# Tuning a nanobody against a nucleotidyl transferase domain

The target is a polymerase nucleotidyl transferase domain-containing protein from a Flavobacteriales bacterium, possibly just one domain of it. The site spans helices, strands and loops, and mixes hydrophobic patches with charged side chains.

Target sequence: MIQIESYRTGIMQLCDKNKVIKKLYFFGSVLTPRFDAMSSDIDVLIETEDMIPEEKGENLIALWDGLEKLFNRKVDLLTENSLRNPFLKKEIEQTRKLIYDGQSKQVFI

Starting nanobody: QVQLVESGGGLVQAGGSLRLSCAASGFTRPIFYMYWYRQAPGKEREWVAAIRGRDGRTEYADSVKGRFTISRDNAKNTVYLQMNSLKPEDTAVYYCYVVQLIEYWGQGTQVTVSA

Residues are numbered sequentially along each chain, not by an antibody scheme. Every structure and binding effect here is computed rather than measured. Each variant carries mutations in the binder and is compared with the reference, the best design so far, which is initially the starting nanobody.

## Variant 1

Problem: Does F32->Y strengthen or weaken the complex with the target?

Solution: It is predicted to weaken it. In CDR1, F32 rests against target W64, D76, L77 and L78. The variant cannot be placed reliably, so its contacts are unknown, but an added hydroxyl may be awkward in this largely nonpolar spot.

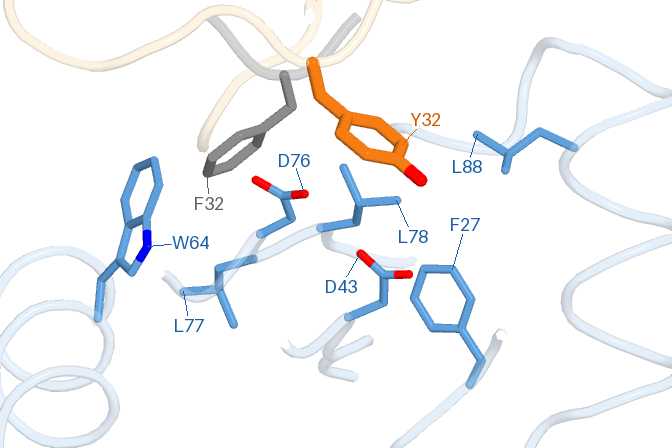
F32->Y near target W64, D76, L77 and L78, with the old side chain gray, the new one orange and target residues blue. Dashes in these pictures mark polar contacts in a single prediction; the text follows the consensus of the predictions, so the two can differ.

## Variant 2

Problem: Is the R54->N variant worse at binding than the reference?

Solution: Yes, it is predicted to be worse. From CDR2, R54 forms salt bridges with target D41, D43 and D76. The new pose is uncertain, but short, neutral asparagine cannot offer that acidic cluster a positive charge.

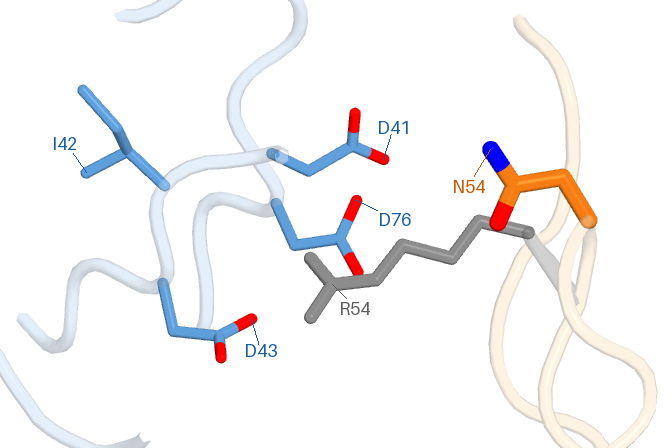
R54->N, laid onto the earlier design's pose, near target D41, D43 and D76.

## Variant 3

Problem: Does L101->Q bring about stronger binding?

Solution: No, predicted binding weakens sharply. L101, in CDR3, nestles among target L60, I61, W64 and L77. No dependable pose emerges, probably because a polar amide is a poor partner for this hydrophobic patch.

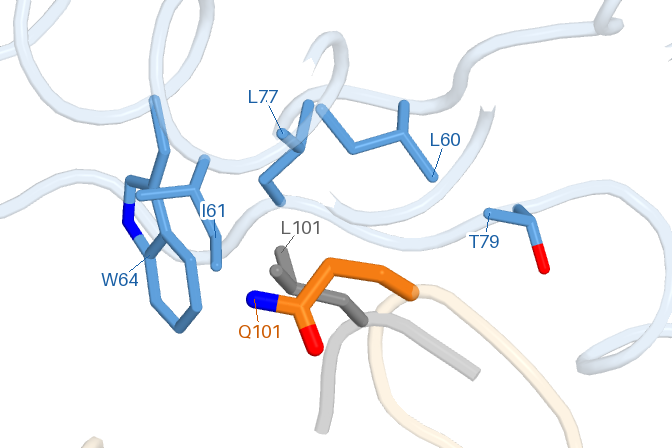
L101->Q near target L60, I61, W64 and L77.

## Variant 4

Problem: Do Y35->H and R54->L together strengthen or weaken the complex?

Solution: They weaken it in the prediction. Y35, in CDR1, lies against target N85 and hydrogen-bonds to it, while R54 pairs with the target's aspartates. Leucine cannot make salt bridges, but with both changes present and the pose unresolved, histidine's share is unknown.

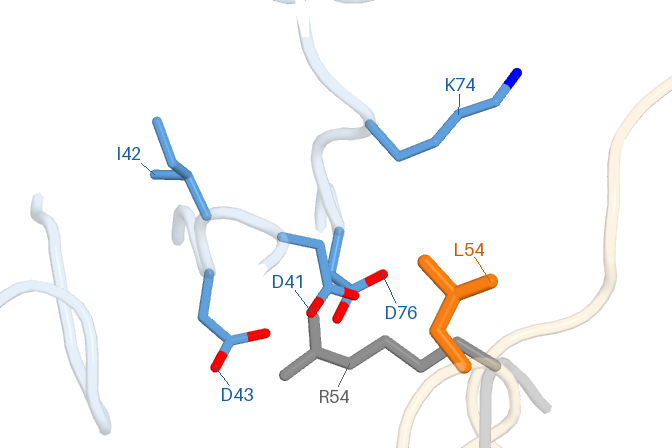
R54->L near target D41, D43 and D76.

## Variant 5

Problem: Is the R29->H variant a poorer binder than the reference?

Solution: Yes, its modelled binding is poorer. R29, in CDR1, leans on target W64 and forms a salt bridge with D65. The variant's placement is unclear, though histidine, shorter and mostly uncharged, is unlikely to do both jobs.

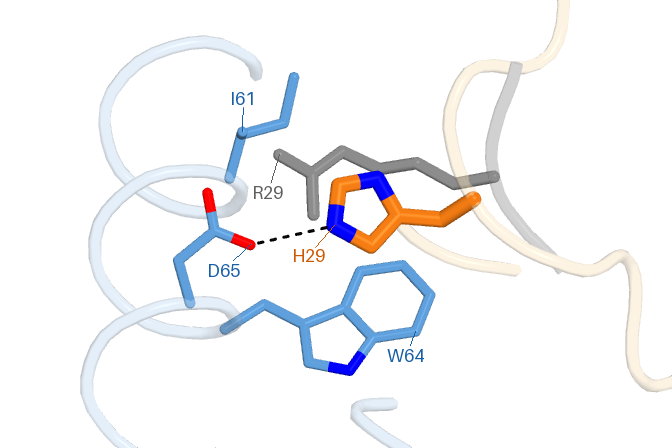
R29->H near target W64 and D65.

## Variant 6

Problem: Do R54->Q and L101->M bring about stronger binding?

Solution: No, binding is expected to weaken greatly, and no pose can be trusted. Glutamine removes the charge facing the target's aspartates. Methionine stays hydrophobic but is more flexible than the leucine against target L60 and W64. Its own effect cannot be separated out.

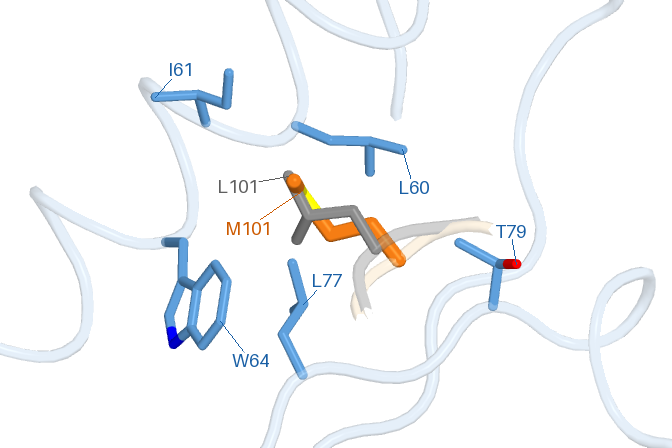
L101->M near target L60, I61, W64 and L77.

## Variant 7

Problem: Do R29->V and Y97->W strengthen or weaken the complex?

Solution: The computed complex is weaker, and its geometry is doubtful. Valine cannot reproduce the salt bridge from R29 to target D65. Tryptophan enlarges the CDR3 ring that lies against target R84. Either change could be responsible.

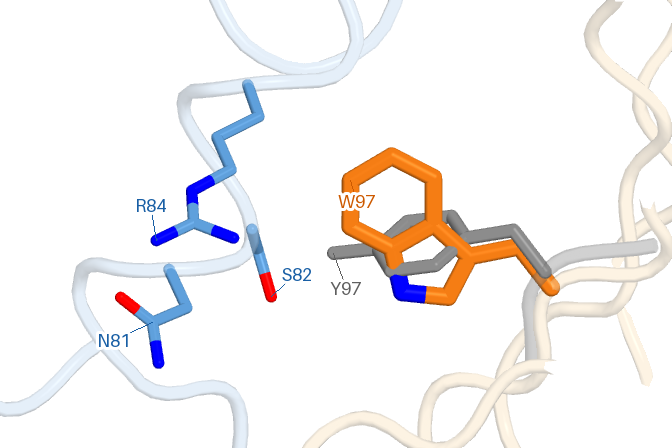
Y97->W near target N81, S82 and R84.

## Variant 8

Problem: Is the variant with L101->E and E103->G worse at binding?

Solution: Yes, far worse by prediction. L101 faces the target's hydrophobic patch, where a charge would be costly to bury. E103, also in CDR3, touches target N81 and forms a salt bridge with R84, which glycine cannot do. Both explanations are plausible, but there is no reliable pose to check.

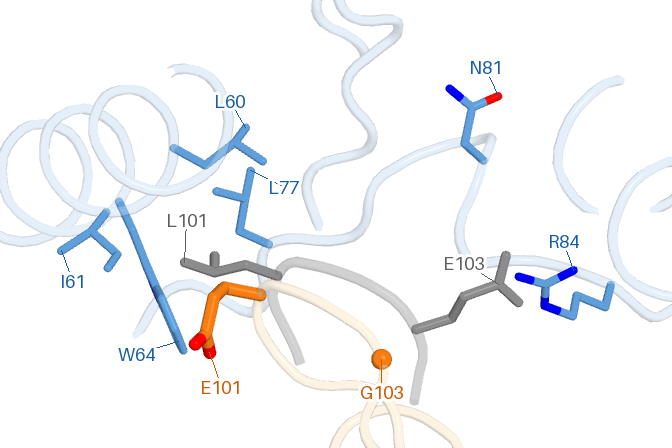
L101->E and E103->G near target L60, W64, N81 and R84.

## Variant 9

Problem: Do F32->S and Y97->F bring about stronger binding than the reference shows?

Solution: No, modelled binding weakens and the pose is unsettled. Serine gives up the ring that covers target W64, L77 and L78, whereas phenylalanine keeps a ring to offer target R84. The first loss looks larger, although the pair is tested only together.

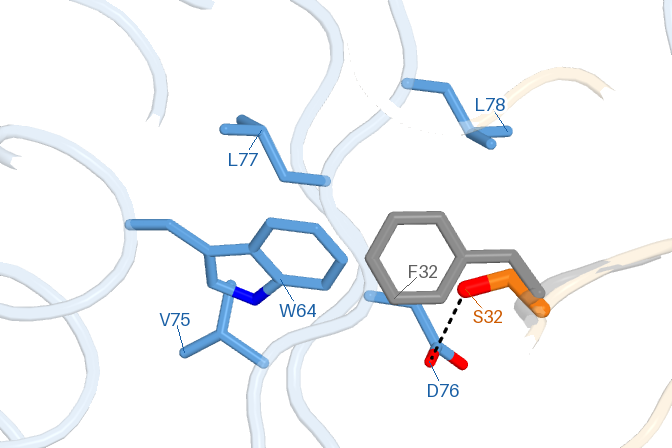
F32->S near target W64, D76, L77 and L78.

## Variant 10

Problem: Do Y35->D and I102->T strengthen or weaken the complex?

Solution: They are predicted to strengthen it, and this variant becomes the reference. D35 keeps the hydrogen bond to target N85 without tyrosine's bulk. In CDR3, I102 only grazes target L60, and T102 instead grazes T79 and S82.

The surrounding interface also shifts. Binder F32 leaves target W64 and L77 and gains F27 and L88, binder P30 loses W64, and binder R52 forms a salt bridge with target E91. Smaller, polar side chains may let the nanobody settle differently, but neither mutation can take the credit alone.

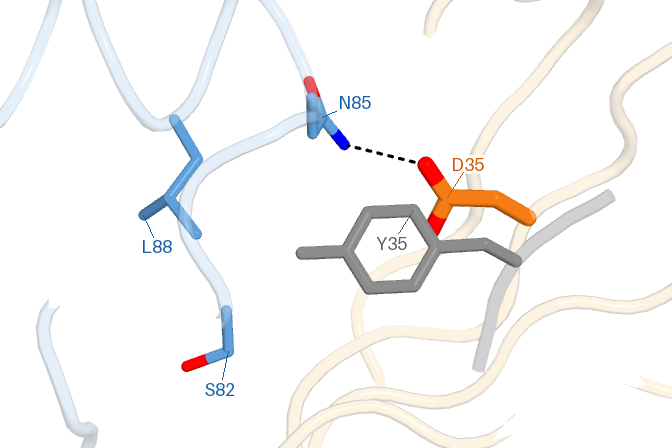
Y35->D near target S82, N85 and L88.

## Variant 11

Problem: Is the L101->Y variant worse at binding than the reference?

Solution: No, the predictions are comparable, so L101 stays. Tyrosine keeps leucine's contacts with target L60, W64 and L77 and adds I61. Its backbone still bonds to target T79, though its backbone-to-backbone partner switches from T79 to L77. Nearby, binder R29 gains target I61 while binder V99 loses S82. The patch apparently accepts a large ring as well as leucine.

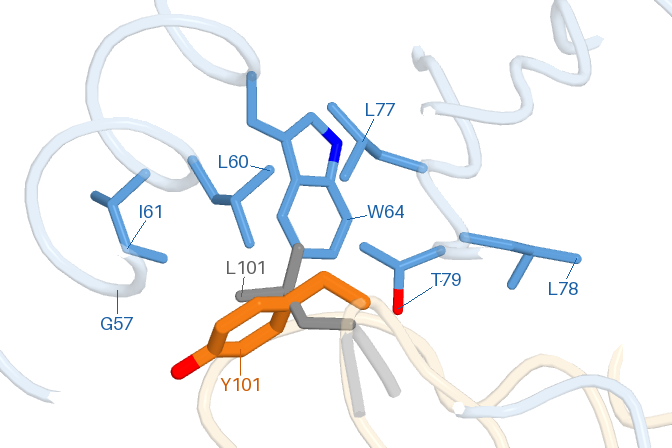
L101->Y near target L60, I61, W64, L77 and T79.

## Variant 12

Problem: Do Y33->F and D35->Y bring about stronger binding?

Solution: No, predicted binding falls steeply, with no dependable pose. Y33, in CDR1, sits against target L88 and here loses its hydroxyl, while tyrosine returns in place of the aspartate bonded to target N85. The result fits a preference for D35, but Y33->F may contribute too.

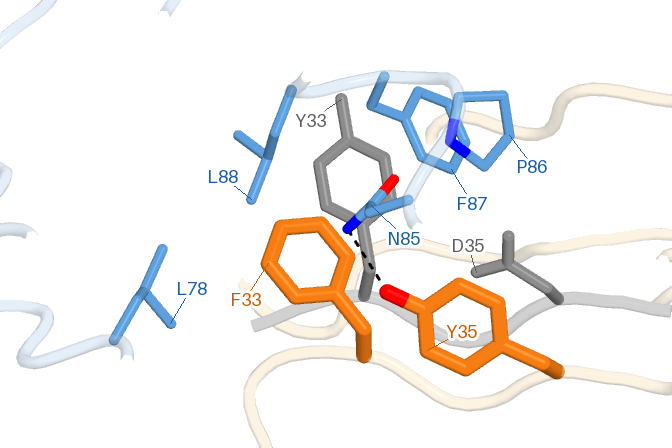
Y33->F and D35->Y near target L78, N85 and L88.

## Variant 13

Problem: Do V99->L and T102->S strengthen or weaken the complex?

Solution: They do neither in the model, and the reference stands. In CDR3, V99 touches target S82, and the longer leucine reaches L78 too. Serine, like threonine, merely brushes the target near S82. The extra hydrophobic contact brings no evident net gain.

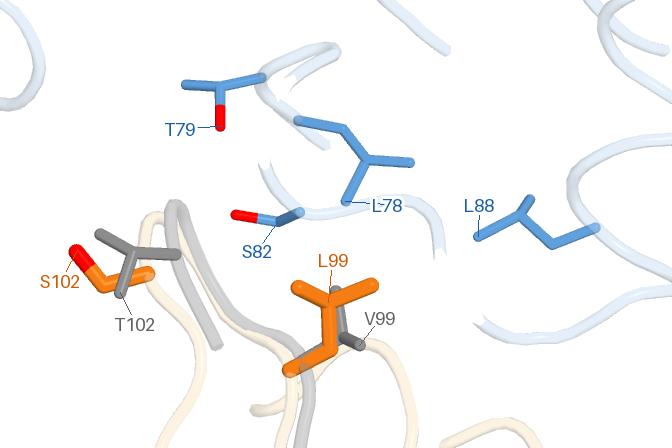
V99->L and T102->S near target L78, T79 and S82.

## Variant 14

Problem: Is the Y97->G variant worse at binding?

Solution: Yes, it is computed to be worse. Y97 lies against target R84 and hydrogen-bonds to the backbone of S82. Glycine makes no lasting contact, and binder V99 loses its hold on target S82 as well. Tyrosine's ring and hydroxyl both seem useful here.

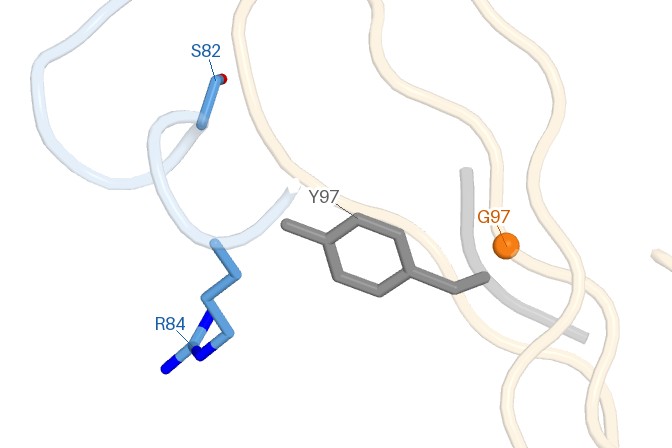
Y97->G near target S82 and R84.

## Variant 15

Problem: Does V99->G bring about stronger binding?

Solution: Yes, stronger binding is predicted, and this variant becomes the reference. Valine presses on target S82, while glycine only skims L78 and S82. The gain appears next door: binder Q100 now rests on target L78 and hydrogen-bonds through its backbone to T79, including T79's own backbone.

Removing the side chain probably gives CDR3 the room or flexibility to approach this target strand. That seems to outweigh the lost salt bridge between binder R52 and target E91.

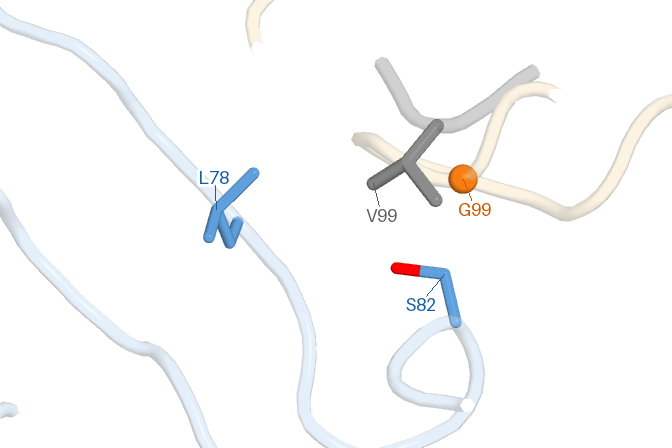
V99->G near target L78 and S82.

## Variant 16

Problem: Do R54->F and L101->A strengthen or weaken the complex?

Solution: They weaken the modelled complex severely. Phenylalanine loses arginine's salt bridges to target D43 and D76 and finds no stable partner. Alanine still touches target W64 and gains a backbone bond to L77, but no longer packs against L60 or L77. Hydrogen bonds from binder Y97 to target S82, and from binder Q100 and position 101 to target T79, also vanish. Both mutations likely contribute.

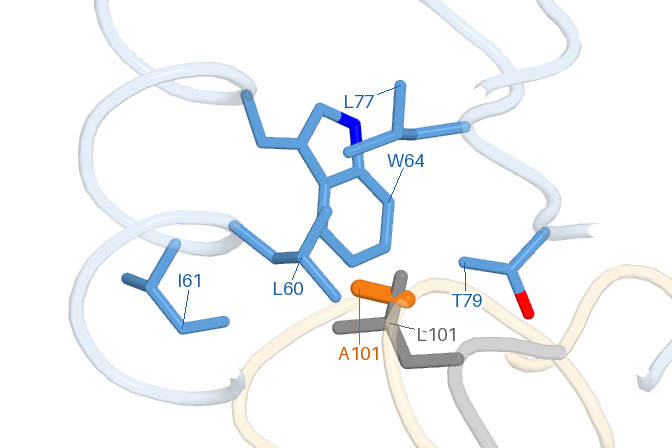
L101->A near target L60, W64, L77 and T79.

## Variant 17

Problem: Is the variant with G99->I and T102->I worse at binding?

Solution: Yes, it is expected to be much worse. I99 fills the space against target L78 and S82, and binder Q100 loses its L78 contact and its backbone bonds to target T79. I102 hardly touches S82. This looks like the glycine effect in reverse, although the change at 102 may add to the cost.

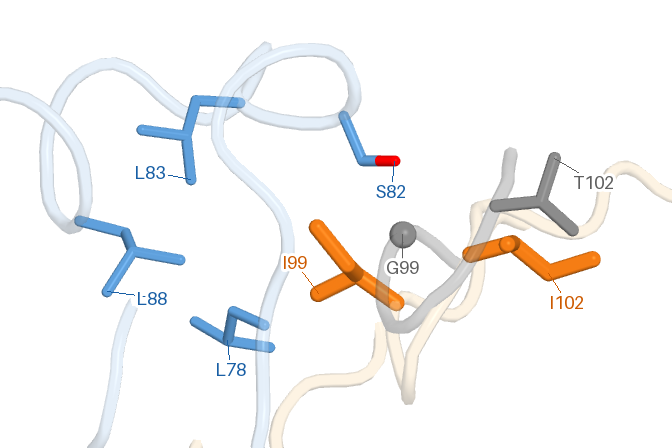
G99->I and T102->I near target L78, S82 and L88.

## Variant 18

Problem: Do Q100->H and T102->L bring about stronger binding?

Solution: No, computed binding weakens. Histidine keeps glutamine's contact with target W64 and its backbone bond to S82, but loses L78 and the bonds to T79. L102 makes only glancing contact with target S82. Either mutation might shift CDR3 away from the strand.

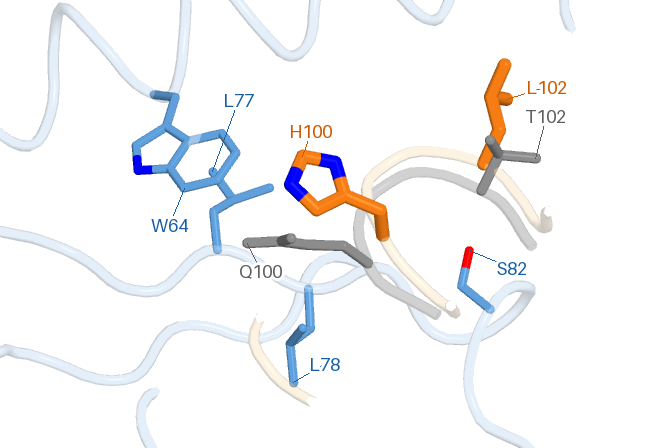
Q100->H and T102->L near target W64, L78 and S82.

## Variant 19

Problem: Does A50->Y strengthen or weaken the complex?

Solution: It is predicted to weaken it. In CDR2, A50 scarcely reaches target N85, whereas tyrosine lies against N85 and F87. However, binder F32 trades target F27, D43 and L78 for W64 and L77, and binder Y33 picks up L78. The added bulk may push CDR1 back toward its less favorable starting arrangement.

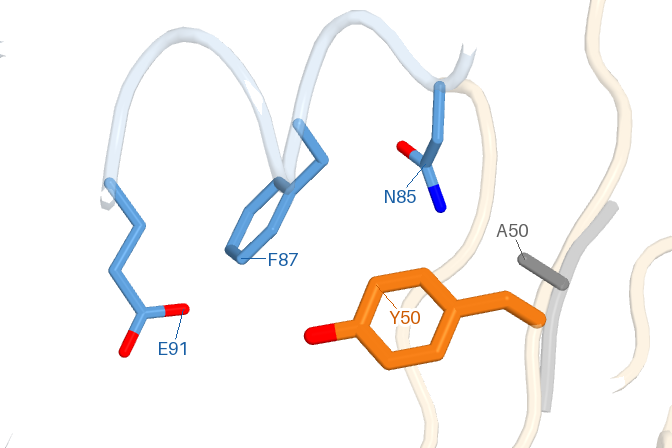
A50->Y near target N85, F87 and E91.

## The resulting design

The best design is variant 15, which carries Y35->D, V99->G and I102->T. Its predicted binding is far better than the starting nanobody's, and its modelled interface is moderately confident.

Final nanobody: QVQLVESGGGLVQAGGSLRLSCAASGFTRPIFYMDWYRQAPGKEREWVAAIRGRDGRTEYADSVKGRFTISRDNAKNTVYLQMNSLKPEDTAVYYCYVGQLTEYWGQGTQVTVSA

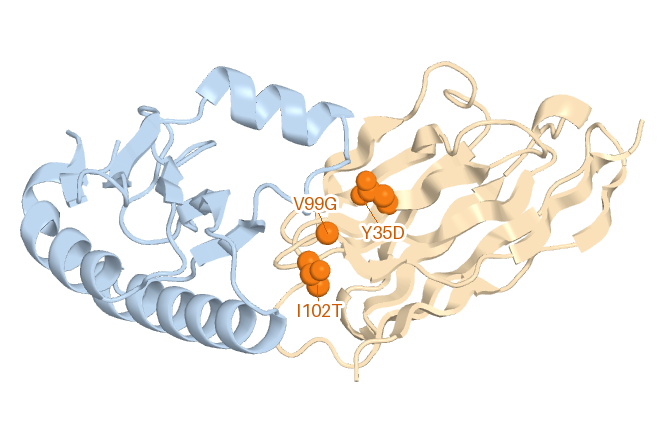
The final complex, with the target pale blue, the binder pale orange and side chains that differ from the start shown as orange spheres.

## What this target wants

The predictions favor hydrophobic side chains at the center of the interface. Binder 101 suits leucine or tyrosine against target L60, W64 and L77, and binder 32 suits phenylalanine against target F27, L78 and L88.

Around them, the predictions favor complementary charges: binder R54 for target D43 and D76, binder R29 for target D65 and, with less direct evidence, binder E103 for target R84. Binder Y97 supplies a ring for target R84 and a hydrogen bond to S82.

Elsewhere, small residues are favored. Glycine at binder 99 appears to let the backbone of binder Q100 bond to target T79. Aspartate at binder 35, facing target N85, is favored together with threonine at 102, and alanine is preferred to tyrosine at 50.

The changes to avoid, by these predictions, are removing the arginines at binder 29 or 54, putting a small, polar or charged aliphatic side chain at 101, and adding bulk at 50 or 99. A new contact may cost more than it gains if it displaces its neighbors.